Nanobody mutants against a DUF4351 domain-containing protein from Thermotogota

Target sequence: MTLAKRLIDRGMKKGLEMGKADVIWKQMIKKFPNLQAAYLDKLKQLDEIRLDILALELLDIQSEEELKNHLPM

Starting nanobody: EVQLVESGGGLVQPGGSLRLSCAASDYSISTFSMGWYRQAPGKGREFVAAILRTGVLKYADSVKGRFTISRDNSKNTVYLQMNSLRAEDTAVYYCAAIESRNLLLDYWGQGTQVTVSS

The two are predicted to dock like this:
């Protein structure tokens, strides 16, 4: 694998993670409109698998306190 | 704390197959999202496959169609069936458990070596 290919693959992976974080953030603020911006920063630190887990768990999260348990500050 | 032990690694020719096992103790794997990661010499650890707590399956593009993750809750064990192995699959394979209710908590096994060489 060439250096150029490795850089392209890294960039694509990061772009997919950022895209997922943005969608999850929009879902989170639709559910909890007063959610602190610090949660977006936390989402951006998660890898793709953790974002996938959160996306599925978010369906059952019913309060900001419960969300805080999934993403401790 | 969940304890994870991988097994099933070994030396195999290109095109061959191996089945990795990850036995868990102390906690049921059904409460975790379980995954396989690998690390080749001089490289970072990379994602291979996961089975989420909900049953959703995820695979790295490089292994789709060749690897299958599964779990058997009665044996508290996660498996990785690896078919059509290639030299680039050579790595130490690690089992991981990710806590769904606290995404910053994860647990890792010691790893098992997979070597694909002609």
């Amino acid at each position: 694998m060439t250096l150029a290919k490795r850089l392209i693959d890294r960039g694509m992976k990061k772009g997919l993670e950022m895209g997922k974080a943005d969608v999850i953030w929009k879902q989170m603020i639709k559910k909890f409109p007063n959610l602190q911006a610090a949660y977006l920063d936390k989402l951006k630190q998660l890898d793709e698998i953790r974002l996938d887990i959160l996306a599925l768990e978010l369906l059952d999260i019913q309060s900001e306190e419960e969300l805080k348990n999934h993403l401790p500050m | 704390e969940v304890q994870l032990v991988e097994s099933g690694g070994g030396l195999v020719q290109p095109g061959g197959s191996l089945r990795l096992s990850c036995a868990a103790s102390d906690y049921s794997i059904s409460t975790f999202s379980m995954g396989w990661y690998r690390q080749a010499p001089g490289k970072g650890r990379e994602f291979v496959a996961a089975i989420l707590r909900t049953g959703v399956l995820k695979y790295a593009d490089s292994v789709k169609g060749r690897f299958t993750i599964s779990r058997d809750n009665s044996k508290n064990t996660v498996y990785l069936q690896m078919n059509s192995l290639r030299a680039e699959d050579t790595a130490v394979y690690y089992c991981a458990a990710i806590e769904s209710r606290n995404l910053l908590l994860d647990y890792w096994g010691q790893g098992t070596q997979v070597t694909v060489s002609s």

The starting nanobody sat mainly against a helical stretch of the target, from I49 to E57, with CDR3 reaching across to target H70 and P72. Binder S33, L52, I98 and L103 surrounded target I53, framework F47 lay against target I49, and binder T54 and V56 met target L56. Three salt bridges joined binder R53, K58 and D106 to target E57, D52 and R50, respectively.

All complexes were modeled, and every binding outcome was predicted from them rather than measured. Residues are numbered sequentially along each chain, not by an antibody scheme. Each mutant was made from and compared with the template, the leading design at that point, and all mutations were in the binder.

1. R101K changed a CDR3 arginine that only grazed target N69 and H70. Predicted binding was essentially unchanged, and the template stayed. The lysine rested against target H70, but exchanging one long, positive side chain for another apparently made little difference.

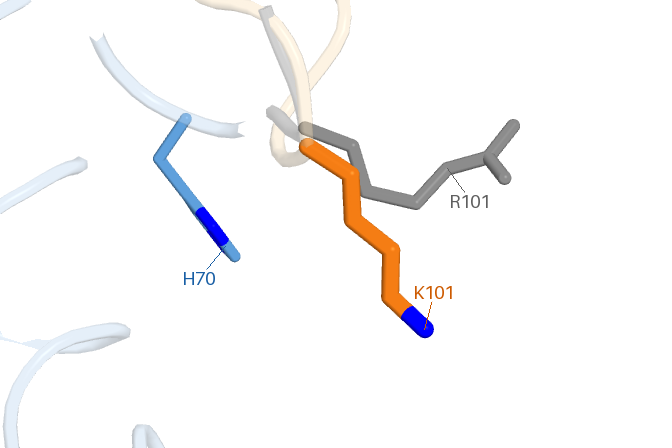
R101K beside target H70, with the old side chain in gray, the new one in orange and target residues in blue. Throughout, dashed lines are the polar contacts of just the one model drawn; the text counts only contacts that most of the models share.

2. S33I+R101T altered the CDR1 serine touching target I53 and the arginine at the edge of target N69 and H70. The mutant was predicted to bind much worse and was set aside. It had no reliable modeled placement, so its contacts could not be read. Isoleucine may have crowded the serine's space, and threonine removed a positive charge, but the two effects could not be separated.

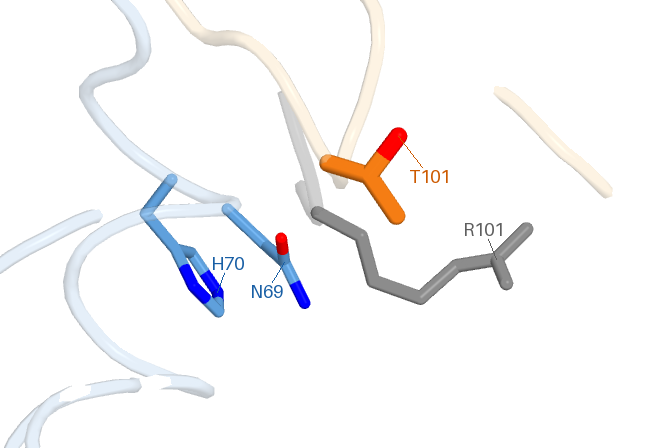
R101T with target N69 and H70.

3. A50Q+I98L+R101D changed a CDR2 alanine just within reach of target I49, a CDR3 isoleucine lying against target R50 and I53, and the peripheral arginine. Predicted binding was sharply reduced, and none of the three was kept. The binding geometry was uncertain. Added bulk at 50, different branching at 98 or a negative charge not far from target E57 could each have contributed.

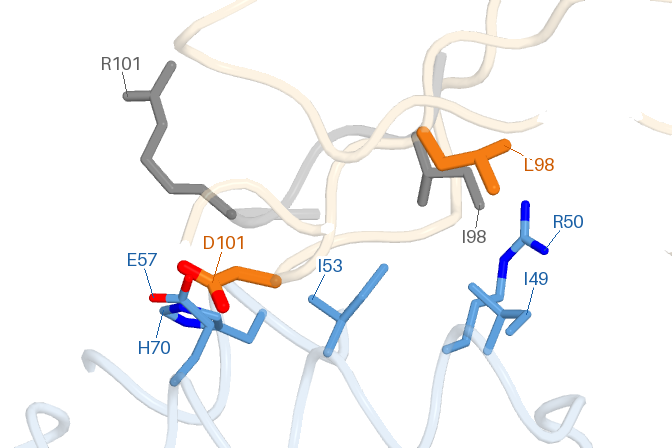
I98L and R101D laid onto the template's pose, with target I49, R50, I53, E57 and H70.

4. S33P+T54I+R101N replaced the serine on target I53, the CDR2 threonine on target L56 and the arginine near target H70. This was expected to be a far weaker binder, and the template was retained. No dependable complex emerged. Proline may have distorted CDR1, although the extra bulk at 54 and the lost charge at 101 were also possible causes.

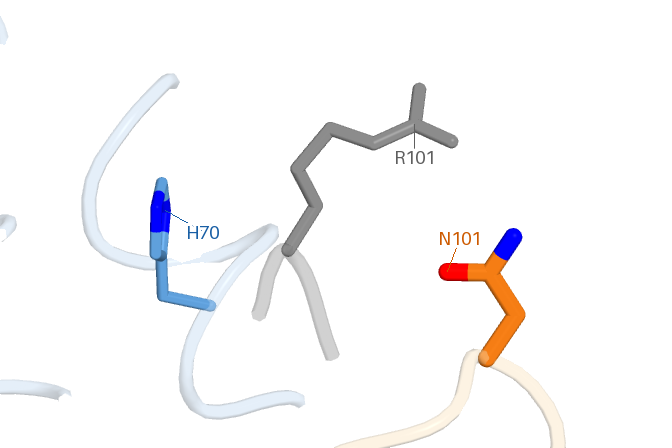
R101N laid onto the template's pose, beside target H70.

5. N102M exchanged the CDR3 asparagine that rested against target P72. The mutant was predicted to bind worse and was dropped. Its position on the target was unresolved, so contacts offered no explanation. Methionine is longer and lacks the hydrogen-bonding amide, which may have suited this part of the loop better.

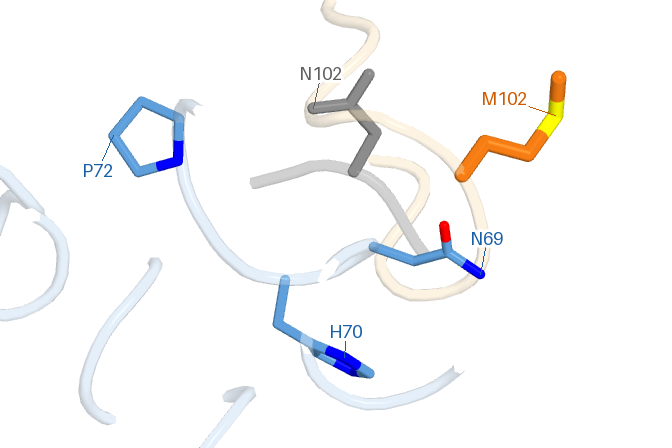
N102M with target N69, H70 and P72.

6. V56G removed the CDR2 side chain that lay against target L56. Predicted binding was reduced, and the valine stayed. The model did not settle on a trustworthy arrangement. Glycine presumably gave up nonpolar cover for the target leucine and may also have loosened CDR2.

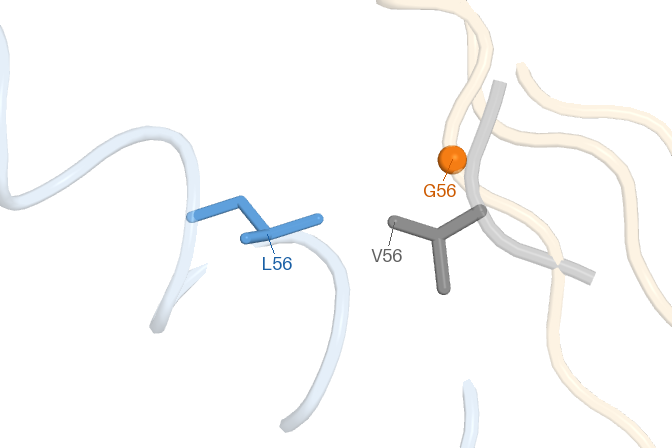
Binder V56G next to target L56.

7. L52V+R53P+L103Y changed three interface residues. Binder L52 touched target D52 and I53, and R53 paired with target E57. Binder L103 contacted target R50, I53 and L54, with backbone hydrogen bonds to target R50 and H70. The combination was expected to be a weaker binder and was not adopted. It could not be placed with confidence. Proline could not keep the salt bridge, valine offered less surface and tyrosine needed more room, but none was tested alone.

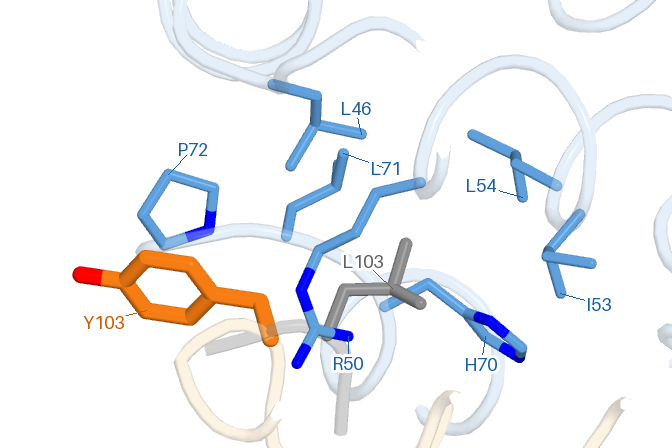
L103Y among target L46, R50, I53, L54, H70, L71 and P72.

8. R53H replaced the CDR2 arginine that formed a salt bridge with target E57. The mutant was predicted to bind better and became the template. Histidine hydrogen-bonded to target E57 and lay against both that residue and target L56, while binder L52 lost its contact with target I53. A compact ring offering both a polar bond and a packing surface seemed to suit this spot better than a long, flexible cation.

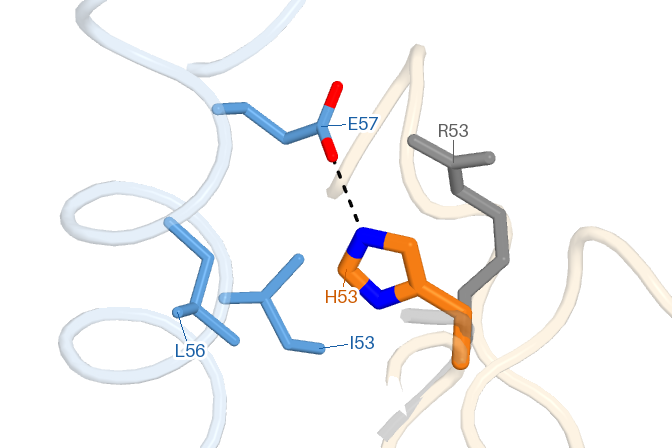
R53H with target I53, L56 and E57.

9. S100L enlarged a CDR3 serine that sat against target E57. Predicted binding was greatly reduced, and the mutation was discarded. No credible pose was obtained. A projecting leucine may have crowded the target glutamate or shielded its charge without offering a polar partner.

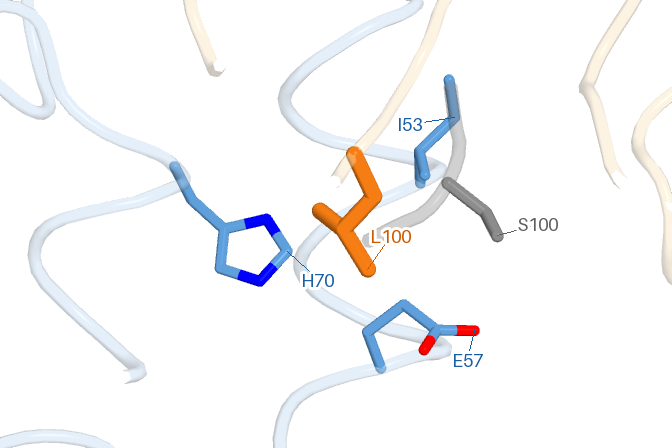
S100L laid onto the template's pose, with target I53, E57 and H70.

10. L103H+L104E changed two neighboring CDR3 leucines. The first contacted target R50, I53, L54 and H70, and the second covered target L71 and P72. The pair was predicted to bind far worse, so both leucines stayed. The modeled complex was too uncertain to interpret. Putting polar and charged groups against largely nonpolar surfaces was a plausible cause, though each mutation's share was unknown.

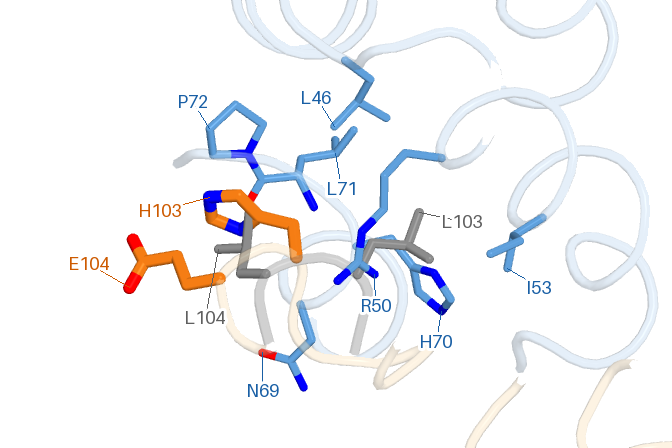
L103H+L104E with target L46, R50, I53, N69, H70, L71 and P72.

11. L103V shortened the leucine that lay among target R50, I53, L54 and H70 and made a backbone hydrogen bond to R50. Predicted binding was improved, and this mutant became the template. Valine kept the bond and the contacts with target R50, I53 and H70, traded target L54 for L46, and added a backbone hydrogen bond to H70. Binder R101 also gained a backbone hydrogen bond to target H70, and binder L104 now touched that histidine. The smaller, still hydrophobic side chain probably let the loop settle closer.

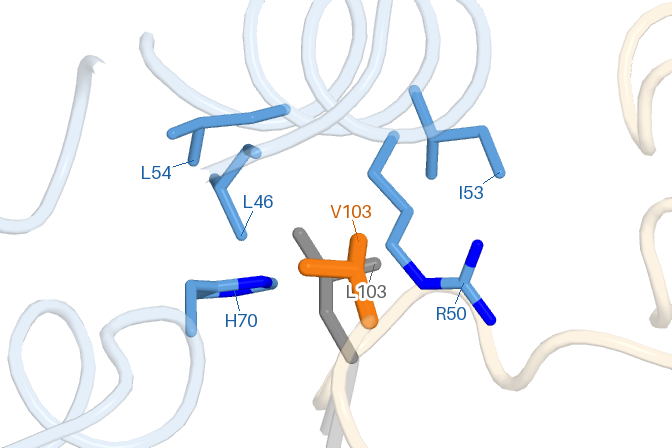
L103V with target L46, R50, I53, L54 and H70.

12. T54V+R101K changed the threonine against target L56 and the arginine that now made a backbone hydrogen bond to target H70. The mutant was expected to be a stronger binder, and both mutations were carried forward. V54 only brushed target L56, whereas K101 formed a salt bridge with target E57 and leaned on H70. Binder K58 gained a salt bridge with target E48, and binder N102 shifted from target N69 to P72. Binder H53 lost target L56 and V103 lost target L46. The added charge pairs may explain the gain, but R101K alone had been neutral in the starting design, so neither mutation could be credited separately.

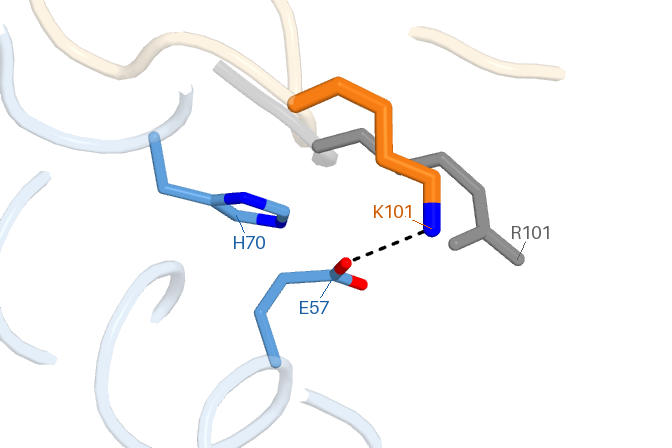
R101K with target E57 and H70.

13. S33D placed a carboxylate where the CDR1 serine touched target I53. Predicted binding was much reduced, and the serine was retained. Aspartate still touched target I53, but binder H53 lost its packing against target I53 and E57, and binder K58 lost its salt bridge with target E48. New CDR3 contacts with target L46, N69 and H70 apparently did not compensate. A negative charge was probably costly against a hydrophobic residue on an otherwise acidic stretch of helix.

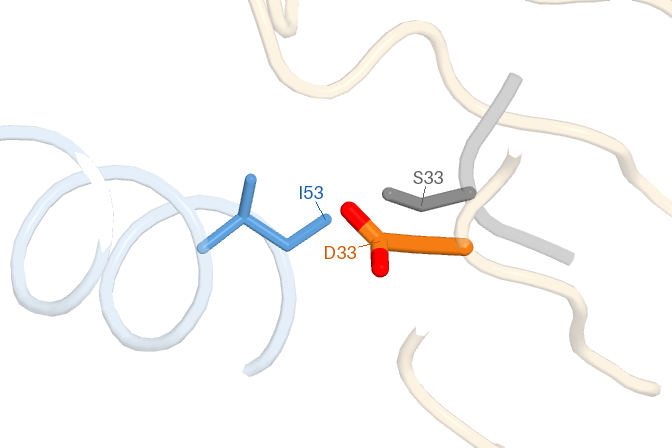
S33D beside target I53.

14. L52F+V56L+S100P changed two CDR2 residues and one in CDR3. In this template, binder L52 only skimmed target I49, D52, I53 and L56, binder V56 had no consistent target contact, and S100 touched target E57. The mutant was predicted to bind better and took over as the template. F52 pressed against all four residues that leucine had skimmed, binder L56 reached target L56, and P100 stayed against target E57. Binder H53 moved from target I53 to L56, K58 added packing with target E48, and V103 regained target L54. The larger CDR2 side chains likely filled slack space, and proline may have steadied CDR3 without projecting as leucine would. Their individual contributions were not isolated.

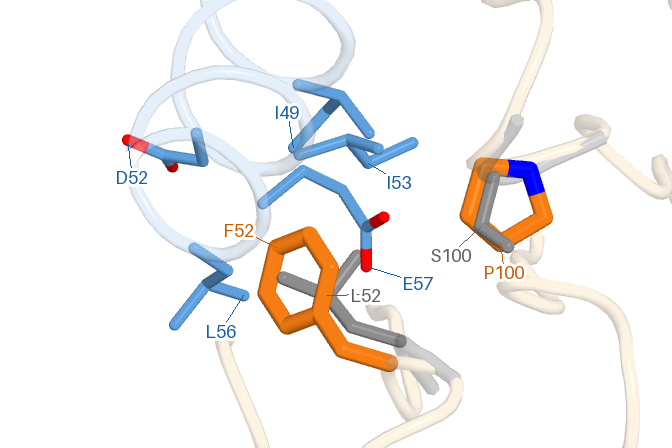
L52F and S100P with target I49, D52, I53, L56 and E57.

15. S33L put a larger, nonpolar residue in place of the serine on target I53. It was expected to be a weaker binder and was not kept. Leucine touched both target I49 and I53, and CDR3 gained contacts with target L46, N69 and H70. However, binder F52 lost target I49, and binder H53 no longer lay against target L56 and E57. The extra bulk seemed to displace CDR2, which, together with the aspartate result, suggested that position 33 had little spare room.

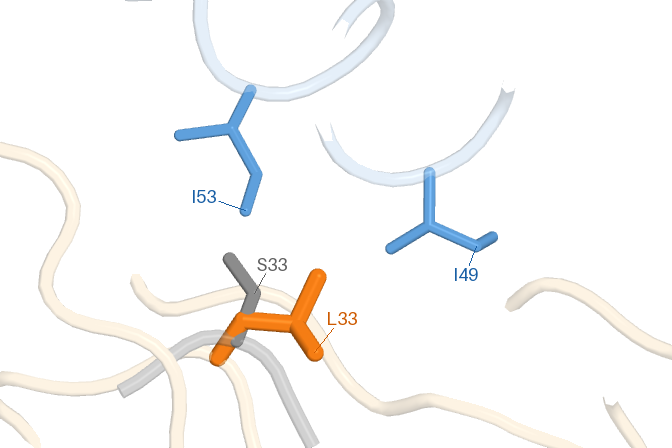
S33L with target I49 and I53.

16. F52W enlarged the aromatic ring spanning target I49, D52, I53 and L56. Predicted binding was reduced, and phenylalanine stayed. Tryptophan kept three of those partners but lost target I49. Binder H53 lost its packing against target L56 and E57, and binder V54 also left target L56. The indole was probably too large to fit without lifting the neighboring CDR2 residues off the helix.

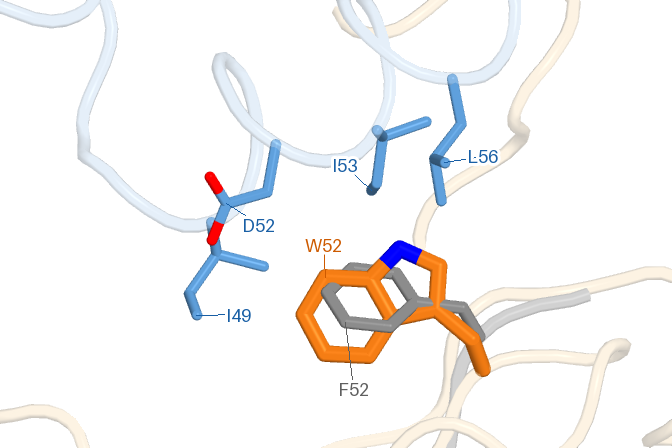
F52W with target I49, D52, I53 and L56.

17. L104P replaced the CDR3 leucine covering target L71 and P72. The mutant was predicted to bind much worse and was rejected. Its docking was not reliable enough to show contacts. Proline would have reduced the nonpolar reach and constrained the backbone right beside binder V103, possibly disturbing that residue's hydrogen bonds to target R50 and H70.

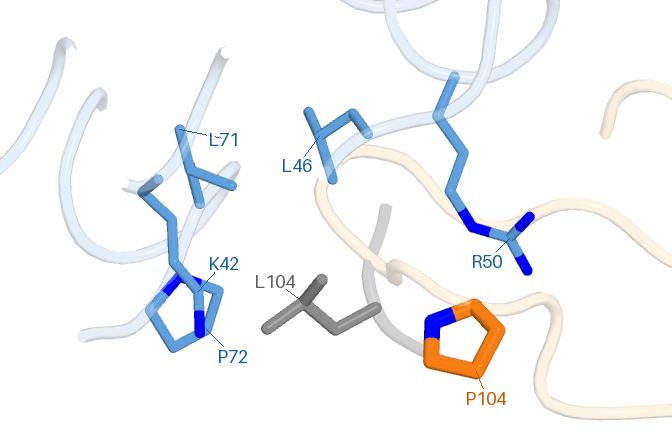
L104P laid onto the template's pose, with target K42, L46, R50, L71 and P72.

The best design overall was mutant 14, carrying L52F+R53H+T54V+V56L+S100P+R101K+L103V. It was predicted to bind far better than the starting nanobody, and its interface was modeled with confidence.

Final nanobody: EVQLVESGGGLVQPGGSLRLSCAASDYSISTFSMGWYRQAPGKGREFVAAIFHVGLLKYADSVKGRFTISRDNSKNTVYLQMNSLRAEDTAVYYCAAIEPKNVLLDYWGQGTQVTVSS

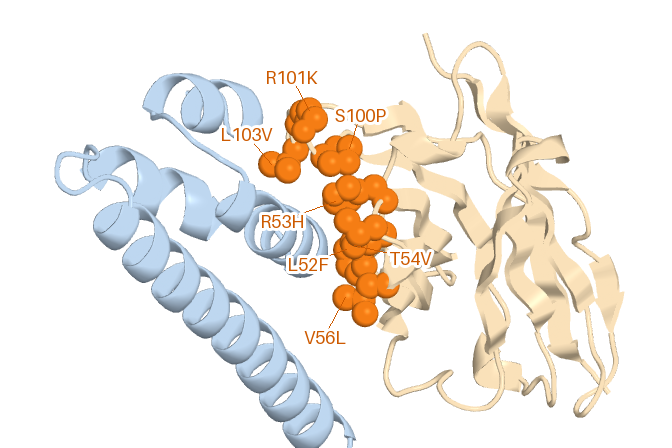
The final complex, with the target in pale blue, the binder in pale orange and the side chains that differ from the start as orange spheres.

The predictions favored closely fitted nonpolar cover over target I49, I53 and L56. This came from binder F47, F52, V54, L56 and I98, with a small, uncharged serine at 33. In CDR3, they favored a compact hydrophobic valine at 103, its backbone bonded to target R50 and H70, flanked by N102 against target P72 and L104 against target L71 and P72.

Around that core, the favored design matched the target's charges. Binder H53 and K101 engaged target E57, with P100 alongside, while binder K58 paired with target E48 and D52, and binder D106 with target R50. Support for F52, V54, L56, P100 and K101 came from combined mutations, and F47, K58 and D106 were never varied.

The predictions argued against bulk or negative charge at binder position 33, tryptophan at 52, glycine at 56, leucine at 100, methionine at 102 and proline at 104. Polar replacement of 103 and 104 together was also disfavored. A larger side chain appeared useful only where it filled space without displacing its neighbors from the target helix.